Researcher: The target is a putative two-component regulator from Campylobacter sputorum.

Target sequence: MSLNEHKLLWLFIHNIDKIVSYDMINEYVYFGKDTQKSSIHNAITRLKKSLGDIDIINIPSIGYTLKKYKE

Starting minibinder: SDKEALQEFYISIFARKFKGKGVSNKAIRVMGKTLVEGADAKSKEELRKRLERELRKNGLPVVEDHLKAVAKYKDVALNMLKLRNQ

The predicted pose of the binder on its target:
């Protein structure tokens, strides 16, 4: 996993079950730069591929959320 | 703490991976805790031995698939912890 993927994962872990907006991702992972949504989507996809059984849900136009497993 | 958050994250991964396979919640939690606490082990084999020991200590079965699952994430967990310690 890349440095940005590690940062992205920590951002989700600290905000589990909460919305992680594109603005939050831009600020904490990409140094405040306005990163294209497709680039962020690709980073999320690579993160899922690296970690497997994780539940990151796309919230269209808003961002993503990492869901805690519930039984 | 960051360690506790990372433990809960990996507990969720293992809970999802072993859903419906008869693995107790206690075993799942031991797996996640052992991974994060033992991420700095010298090798994946040492981490597997630590998990085996913790499972036996808690009266839980030692299953190869559980050992493999924890060992798989050793390097990622270690790198996550190192990143937060900068």
């Amino acid at each position: 996993m890349s440095l940005n993927e590690h940062k992205l994962l920590w951002l989700f872990i600290h905000n589990i079950d909460k919305i992680v907006s594109y603005d939050m991702i831009n600020e904490y992972v990409y140094f405040g730069k306005d990163t294209q949504k497709s680039s962020i989507h690709n980073a999320i996809t690579r993160l899922k591929k690296s970690l497997g059984d994780i539940d990151i849900i796309n919230i269209p136009s808003i961002g993503y959320t990492l869901k805690k497993y519930k039984e | 703490s960051d360690k506790e958050a990372l433990q809960e994250f990996y507990i969720s991964i293992f809970a999802r991976k072993f859903k419906g396979k008869g693995v107790s919640n206690k075993a799942i939690r031991v797996m996640g805790k052992t991974l994060v606490e033992g991420a700095d082990a010298k090798s994946k084999e040492e981490l597997r031995k630590r998990l085996e020991r913790e499972l036996r200590k808690n009266g839980l079965p030692v299953v190869e698939d559980h050992l493999k699952a924890v060992a798989k994430y050793k390097d990622v967990a270690l790198n996550m912890l190192k990143l937060r310690n900068q």

Modeller: Every structure and binding effect discussed here is computed, not measured.

Researcher: The first round is I13V/K19E. Binder I13, in helix 1, rests against target I54, while binder K19, in a loop, only grazes target Y69. What happens?

Modeller: The pair is predicted to leave binding about the same, so the starting design stays. The smaller valine only brushes target L51 and I54, while the glutamate lies against target Y69 and hydrogen bonds to it. A loss at one site may offset a gain at the other, but the two cannot be separated here.

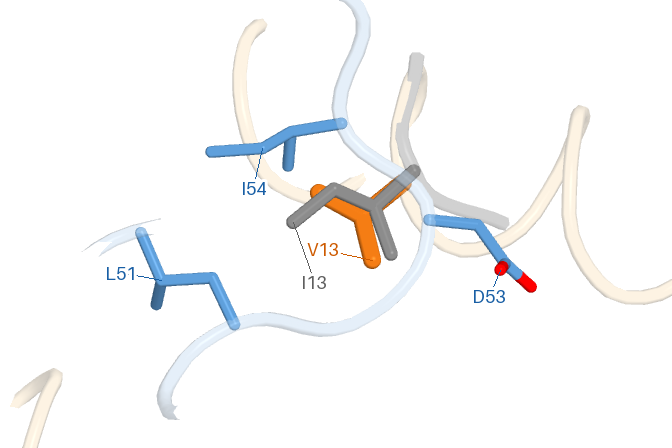
Binder I13V beside target L51, D53 and I54, with the old side chain gray, the new one orange and target residues blue. The close-ups each come from a single predicted structure, whose polar contacts are dashed; the discussion ignores those that don't recur across predictions.

Researcher: Binder R16, in helix 1, contacts target D53, D55 and Y69, forming a salt bridge with D55. What does R16Y do?

Modeller: It is predicted to diminish binding. Tyrosine still meets target D53 and Y69 but loses D55, although binder R84 gains a hydrogen bond to target H14. A neutral ring probably suits these two aspartates less well than a positive charge does.

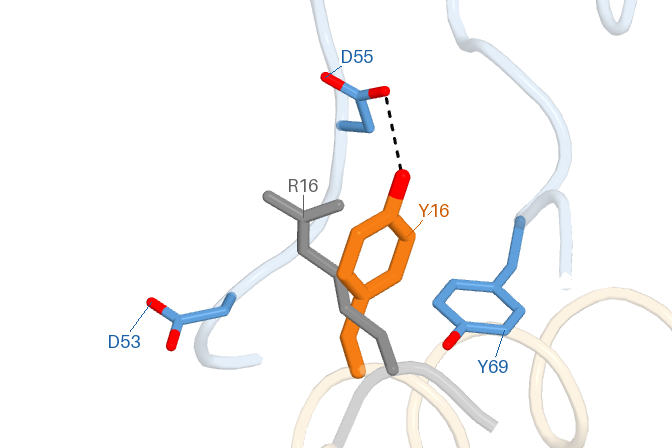
Binder R16Y with target D53, D55 and Y69.

Researcher: And L6I? That helix 1 leucine lies against target W10.

Modeller: This variant is predicted to bind worse. Isoleucine also touches target W10, so the contacts alone do not explain it. Branching next to the backbone may alter the fit against the ring, and isoleucine generally favors helices less than leucine.

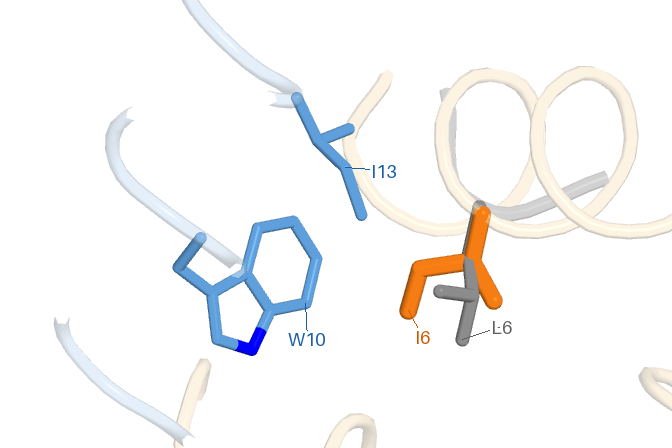
Binder L6I near target W10 and I13.

Researcher: Binder S12, also in helix 1, makes only faint contact with target K68 and Y69. How does S12Q fare?

Modeller: Predicted binding is essentially unchanged, and the substitution is not kept. Glutamine reaches both residues and hydrogen bonds to the backbone of target Y69. Hydrogen bonds also appear from binder R16 to the target K67 backbone and from binder R84 to target Y28. These may do little more than replace bonds to water.

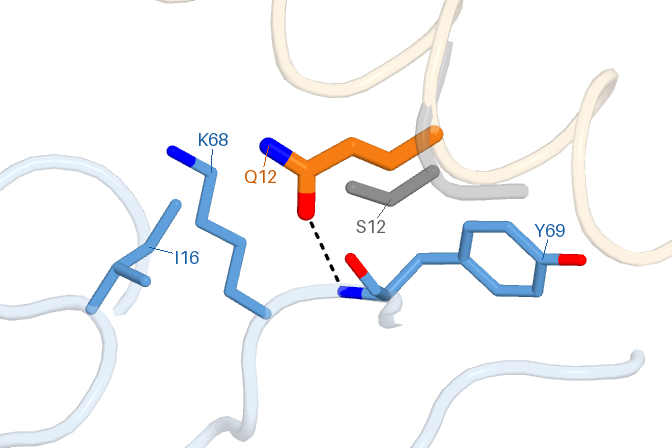
Binder S12Q alongside target I16, K68 and Y69.

Researcher: What about K74Y, in helix 4, where the binder's lysine has no consistent contact with the target?

Modeller: It is predicted to bind about as well as the starting design, which stays in place. Tyrosine finds no steady partner either, so this position probably contributes little to the interface.

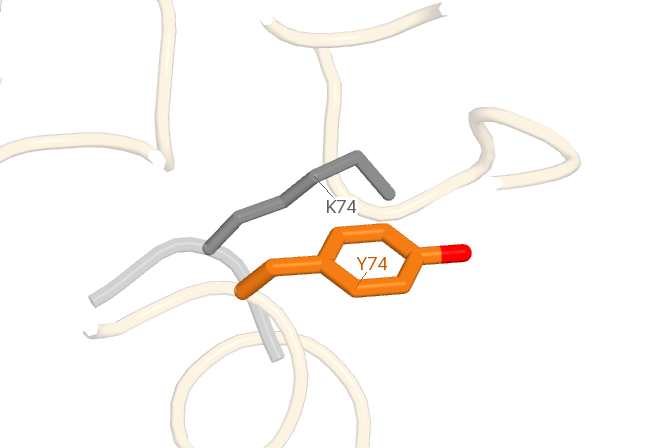
Binder K74Y, with no target residue near enough to draw.

Researcher: S12T returns to the binder serine that skims target K68 and Y69. What is the result?

Modeller: Threonine is predicted to diminish binding. It touches target Y69 and hydrogen bonds to its backbone, and binder R84 gains a hydrogen bond to target H14. However, binder R16 loses target Y69, and binder V76 loses target M1. Since the larger glutamine is tolerated, the cause may be threonine's branching close to the helix backbone rather than its size.

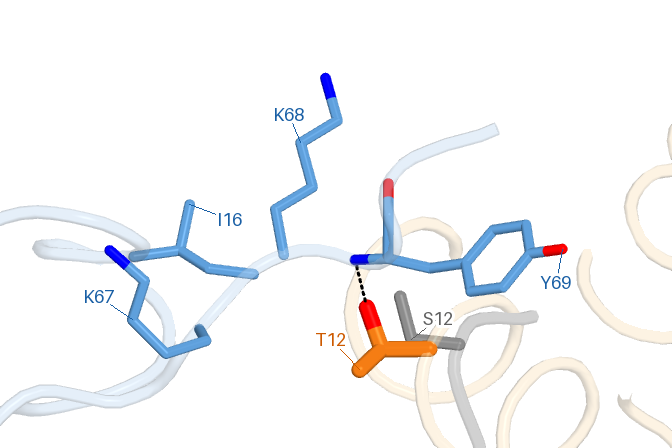
Binder S12T with target I16, K67, K68 and Y69.

Researcher: Binder F9 extends from helix 1 among target L9, I13, L51, I54 and L66. What follows from F9A?

Modeller: The design is predicted to bind worse. Of those five residues, alanine reaches only target I13. Binder R16 also loses target Y69, while binder N25 picks up target E71. Removing the ring probably leaves a hydrophobic pocket largely empty.

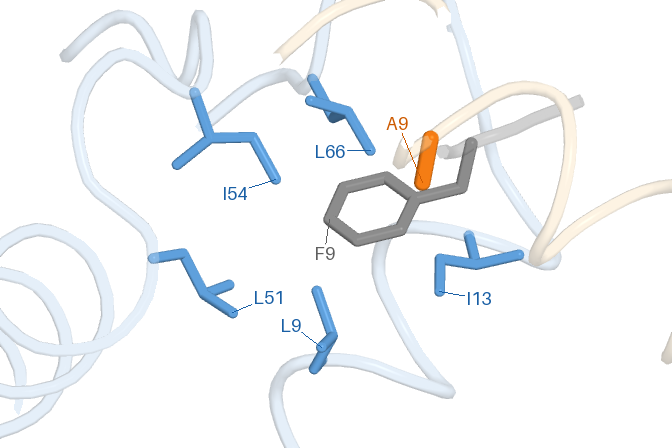
Binder F9A amid target L9, I13, L51, I54 and L66.

Researcher: And F9R, replacing the same ring among the same five target residues?

Modeller: That is predicted to bind far worse. No reliable bound arrangement emerges, so there are no new contacts to describe. A likely reason is the cost of stripping water from a charged group and burying it among leucines and isoleucines.

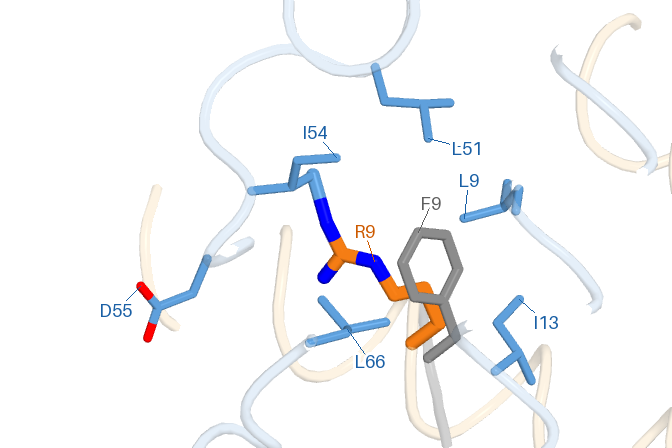
Binder F9R with target L9, I13, L51, I54, D55 and L66.

Researcher: Next is L6I/M80I. Binder L6 touches target W10. Binder M80, in helix 4, sits against target H6, L9 and W10, and its backbone hydrogen bonds to that tryptophan.

Modeller: Together they are predicted to diminish binding. Both isoleucines keep the same neighbors, but the hydrogen bond disappears. Binder L83 loses target L3, while binder S12 gains target Y69. Because L6I is already unfavorable alone, this round cannot show how much M80I matters.

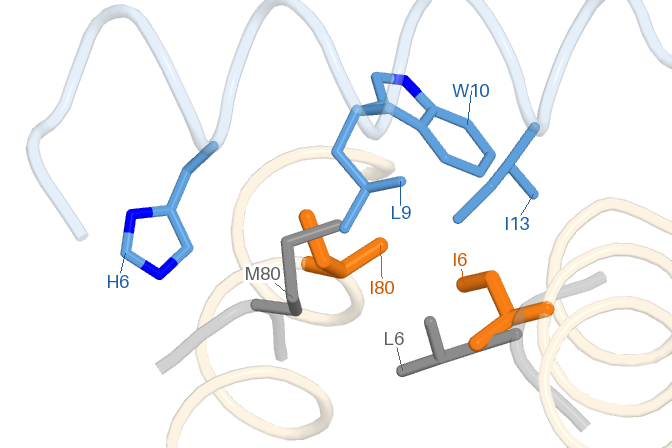
Binder L6I/M80I beside target H6, L9, W10 and I13.

Researcher: What if that methionine alone changes, as M80K, next to target H6, L9 and W10?

Modeller: Lysine is predicted to diminish binding sharply, and the binder cannot be placed on the target with confidence. Both side chains are long and flexible, but lysine ends in a charge, which this largely nonpolar patch probably cannot accommodate.

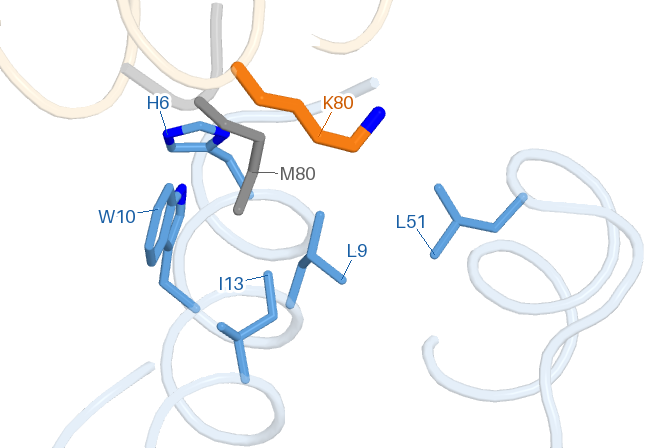
Binder M80K with target H6, L9, W10, I13 and L51.

Researcher: Binder A5, early in helix 1, just brushes target I13. How does A5L compare with the starting design?

Modeller: It is predicted to bind better and becomes the best design so far. Leucine settles against target I13, and binder L83 gains contact with target W10. The longer side chain plausibly covers more nonpolar surface beside the pocket holding binder F9.

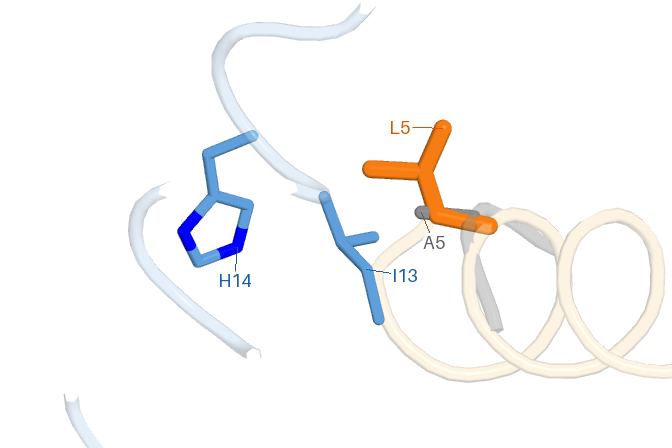
Binder A5L near target I13 and H14.

Researcher: With A5L carried forward, the next round adds I13M/R84Q. Binder I13 contacts target I54, and binder R84, in helix 4, leans on target W10.

Modeller: The combination is predicted to boost binding, and both substitutions are kept. Methionine spans target L51, D53 and I54, while glutamine stays on target W10. Binder S12 gains a hydrogen bond to the target Y69 backbone, and binder K17 and K19 meet target D53 and Y69 respectively, though binder L5 loses target I13. Methionine's flexible reach may help, but neither substitution is tested alone, so the credit belongs to the pair.

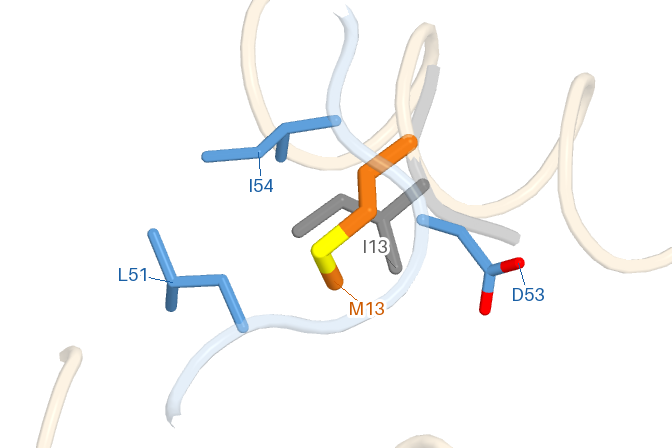
Binder I13M with target L51, D53 and I54.

Researcher: On that design, what does R48M/V76F do? Binder R48, in helix 3, has no steady target partner, and binder V76, in helix 4, touches target M1.

Modeller: It is predicted to bind worse. Methionine stays out of the interface, while phenylalanine reaches target M1, H6, L9 and L51. Binder L5 regains target I13, but binder R16, K17 and K19 lose target D55, D53 and Y69 respectively. The bulky ring may shift the binder away from those residues, although an effect of R48M cannot be excluded.

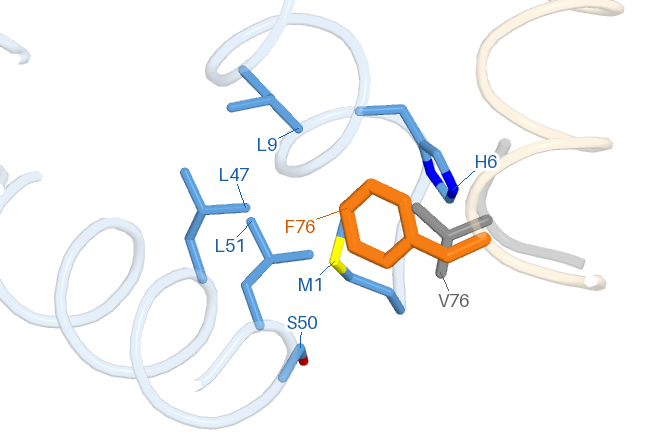
Binder V76F among target M1, H6, L9, L47, S50 and L51.

Researcher: Binder L35 sits in helix 2 and makes no lasting contact with the target. What about L35A?

Modeller: Alanine is predicted to boost binding, so it joins A5L/I13M/R84Q in the best design so far. It makes no steady target contact either, leaving the gain unexplained by the interface. It might change how the binder's helices settle together, but that is conjecture.

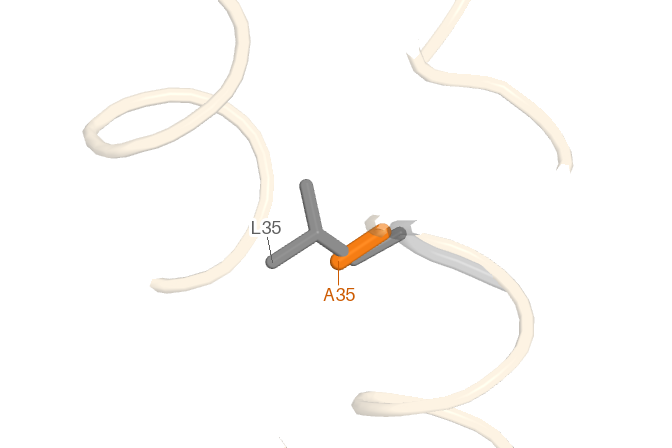
Binder L35A, with no target residue close enough to show.

Researcher: Next comes K17R/M80P. Binder K17, in helix 1, now forms a salt bridge with target D53. Binder M80 still contacts target H6, L9 and W10, with its backbone hydrogen bond to the tryptophan.

Modeller: This design is predicted to bind much worse. Arginine scarcely reaches target D53, and proline loses target L9 and the hydrogen bond. Binder F9 and M13 both lose target L51, and other contacts rearrange, with binder L81 meeting target W10, for example. Proline probably distorts helix 4, but the lost salt bridge may contribute too.

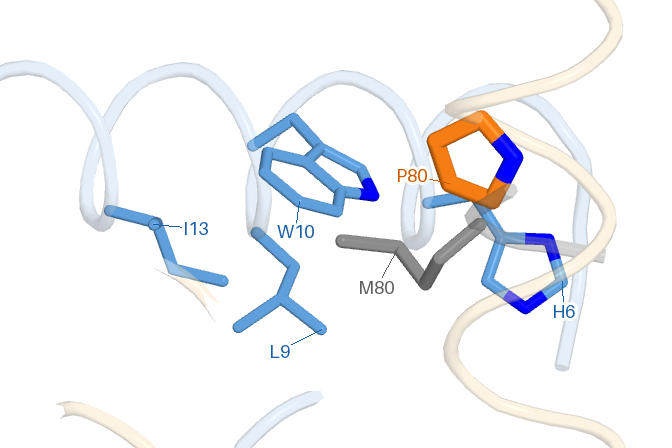
Binder M80P beside target H6, L9, W10 and I13.

Researcher: How does F9L fare? The binder's phenylalanine is still surrounded by target L9, I13, L51, I54 and L66.

Modeller: It is predicted to diminish binding greatly. Leucine retains only target L9 and I13, and binder K17 and K19 lose target D53 and Y69 respectively. Taken with alanine and arginine, this suggests the pocket needs the ring's size and shape as well as nonpolar character. F9A is compared with a different design, so these rounds do not rank leucine against alanine.

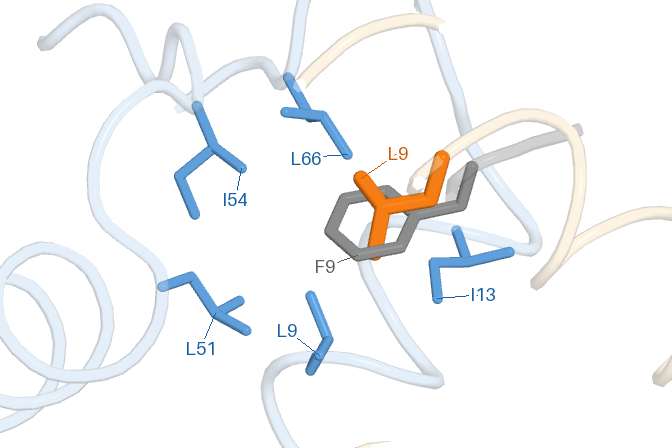
Binder F9L amid target L9, I13, L51, I54 and L66.

Researcher: In the best design so far, the binder's loop residue K19 lies against target Y69. What does K19Y change?

Modeller: Predicted binding holds about level, and lysine stays. Tyrosine also contacts target Y69, while binder M13 loses target D53. An aromatic ring apparently offers no advantage over lysine's long chain here.

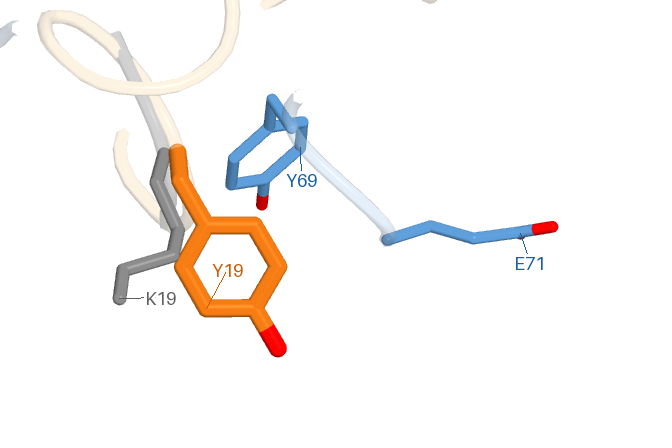
Binder K19Y near target Y69 and E71.

Researcher: And R16K? Binder R16 currently touches target D53, D55 and Y69 and hydrogen bonds to the backbone of that D53.

Modeller: The variant is predicted to bind about equally well, so arginine is retained. Lysine preserves those contacts and forms salt bridges with both aspartates. Meanwhile, binder M13 and K17 lose contact with target D53, and binder Y73 loses its hydrogen bond to the target L51 backbone. Set beside R16Y, this suggests that a flexible, positively charged side chain is what counts.

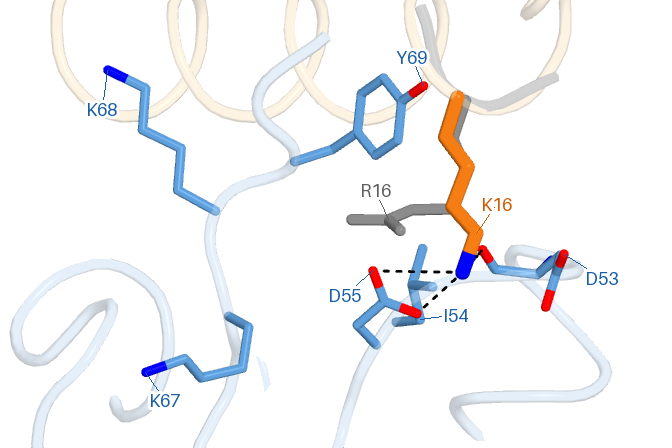
Binder R16K with target D53, I54, D55, K67, K68 and Y69.

Researcher: Binder Q84, in helix 4, rests on target W10. What is the effect of Q84Y?

Modeller: Tyrosine is predicted to diminish binding. It still touches target W10, so the contacts give no clear reason. A rigid ring may adapt to that surface less readily than glutamine or arginine.

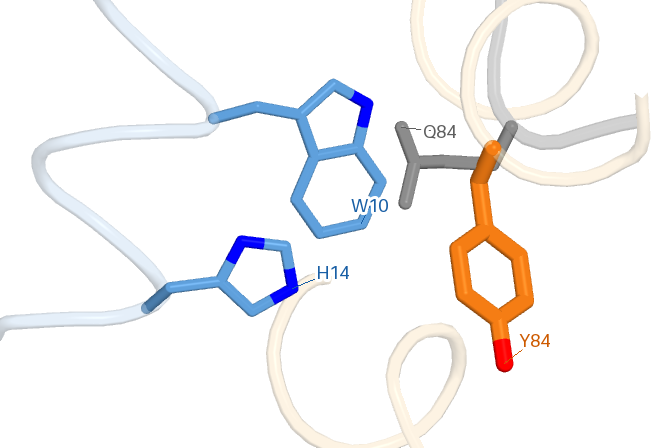
Binder Q84Y beside target W10 and H14.

Researcher: Which design is best overall?

Modeller: The one carrying A5L/I13M/L35A/R84Q. It is predicted to bind far better than the starting design, and its interface is modelled with confidence.

Final sequence: SDKELLQEFYISMFARKFKGKGVSNKAIRVMGKTAVEGADAKSKEELRKRLERELRKNGLPVVEDHLKAVAKYKDVALNMLKLQNQ

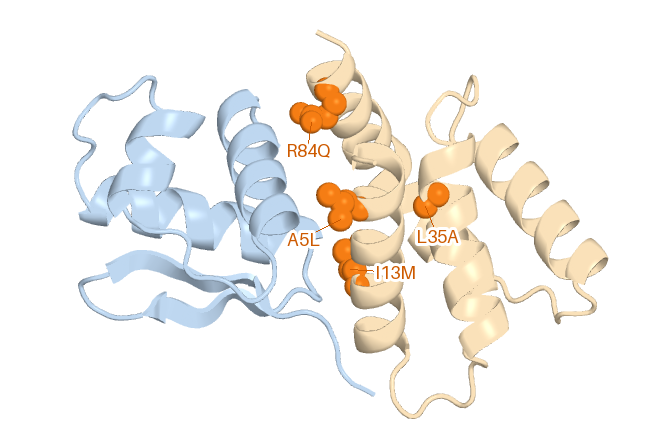
The whole final complex, with the target pale blue, the binder pale orange and side chains that differ from the start as orange spheres.

Researcher: What does this target want from a binder?

Modeller: The predictions favor a nonpolar center presented by binder helices 1 and 4. Binder position 9 does best with phenylalanine, in the pocket formed by target L9, I13, L51, I54 and L66. Methionine suits binder position 80, against target H6, L9 and W10, and leucine is preferred to isoleucine at binder position 6, beside the same tryptophan. Binder D2, Y73, N79 and L83 add contacts around this center, though their preferences are untested.

At the acidic edge formed by target D53 and D55, the predictions favor arginine or lysine at binder position 16, with binder K17 supplying a nearby salt bridge. They also favor binder L5, the pairing of binder M13 with Q84, and binder A35 away from the interface.

In the binder, they argue against charge at positions 9 and 80, smaller side chains at 9, threonine at 12 and tyrosine at 16 or 84. Proline at 80 and phenylalanine at 76 are suspect too, though each appears only with another substitution. Extra contacts alone do not ensure better predicted binding, particularly when existing ones are lost elsewhere.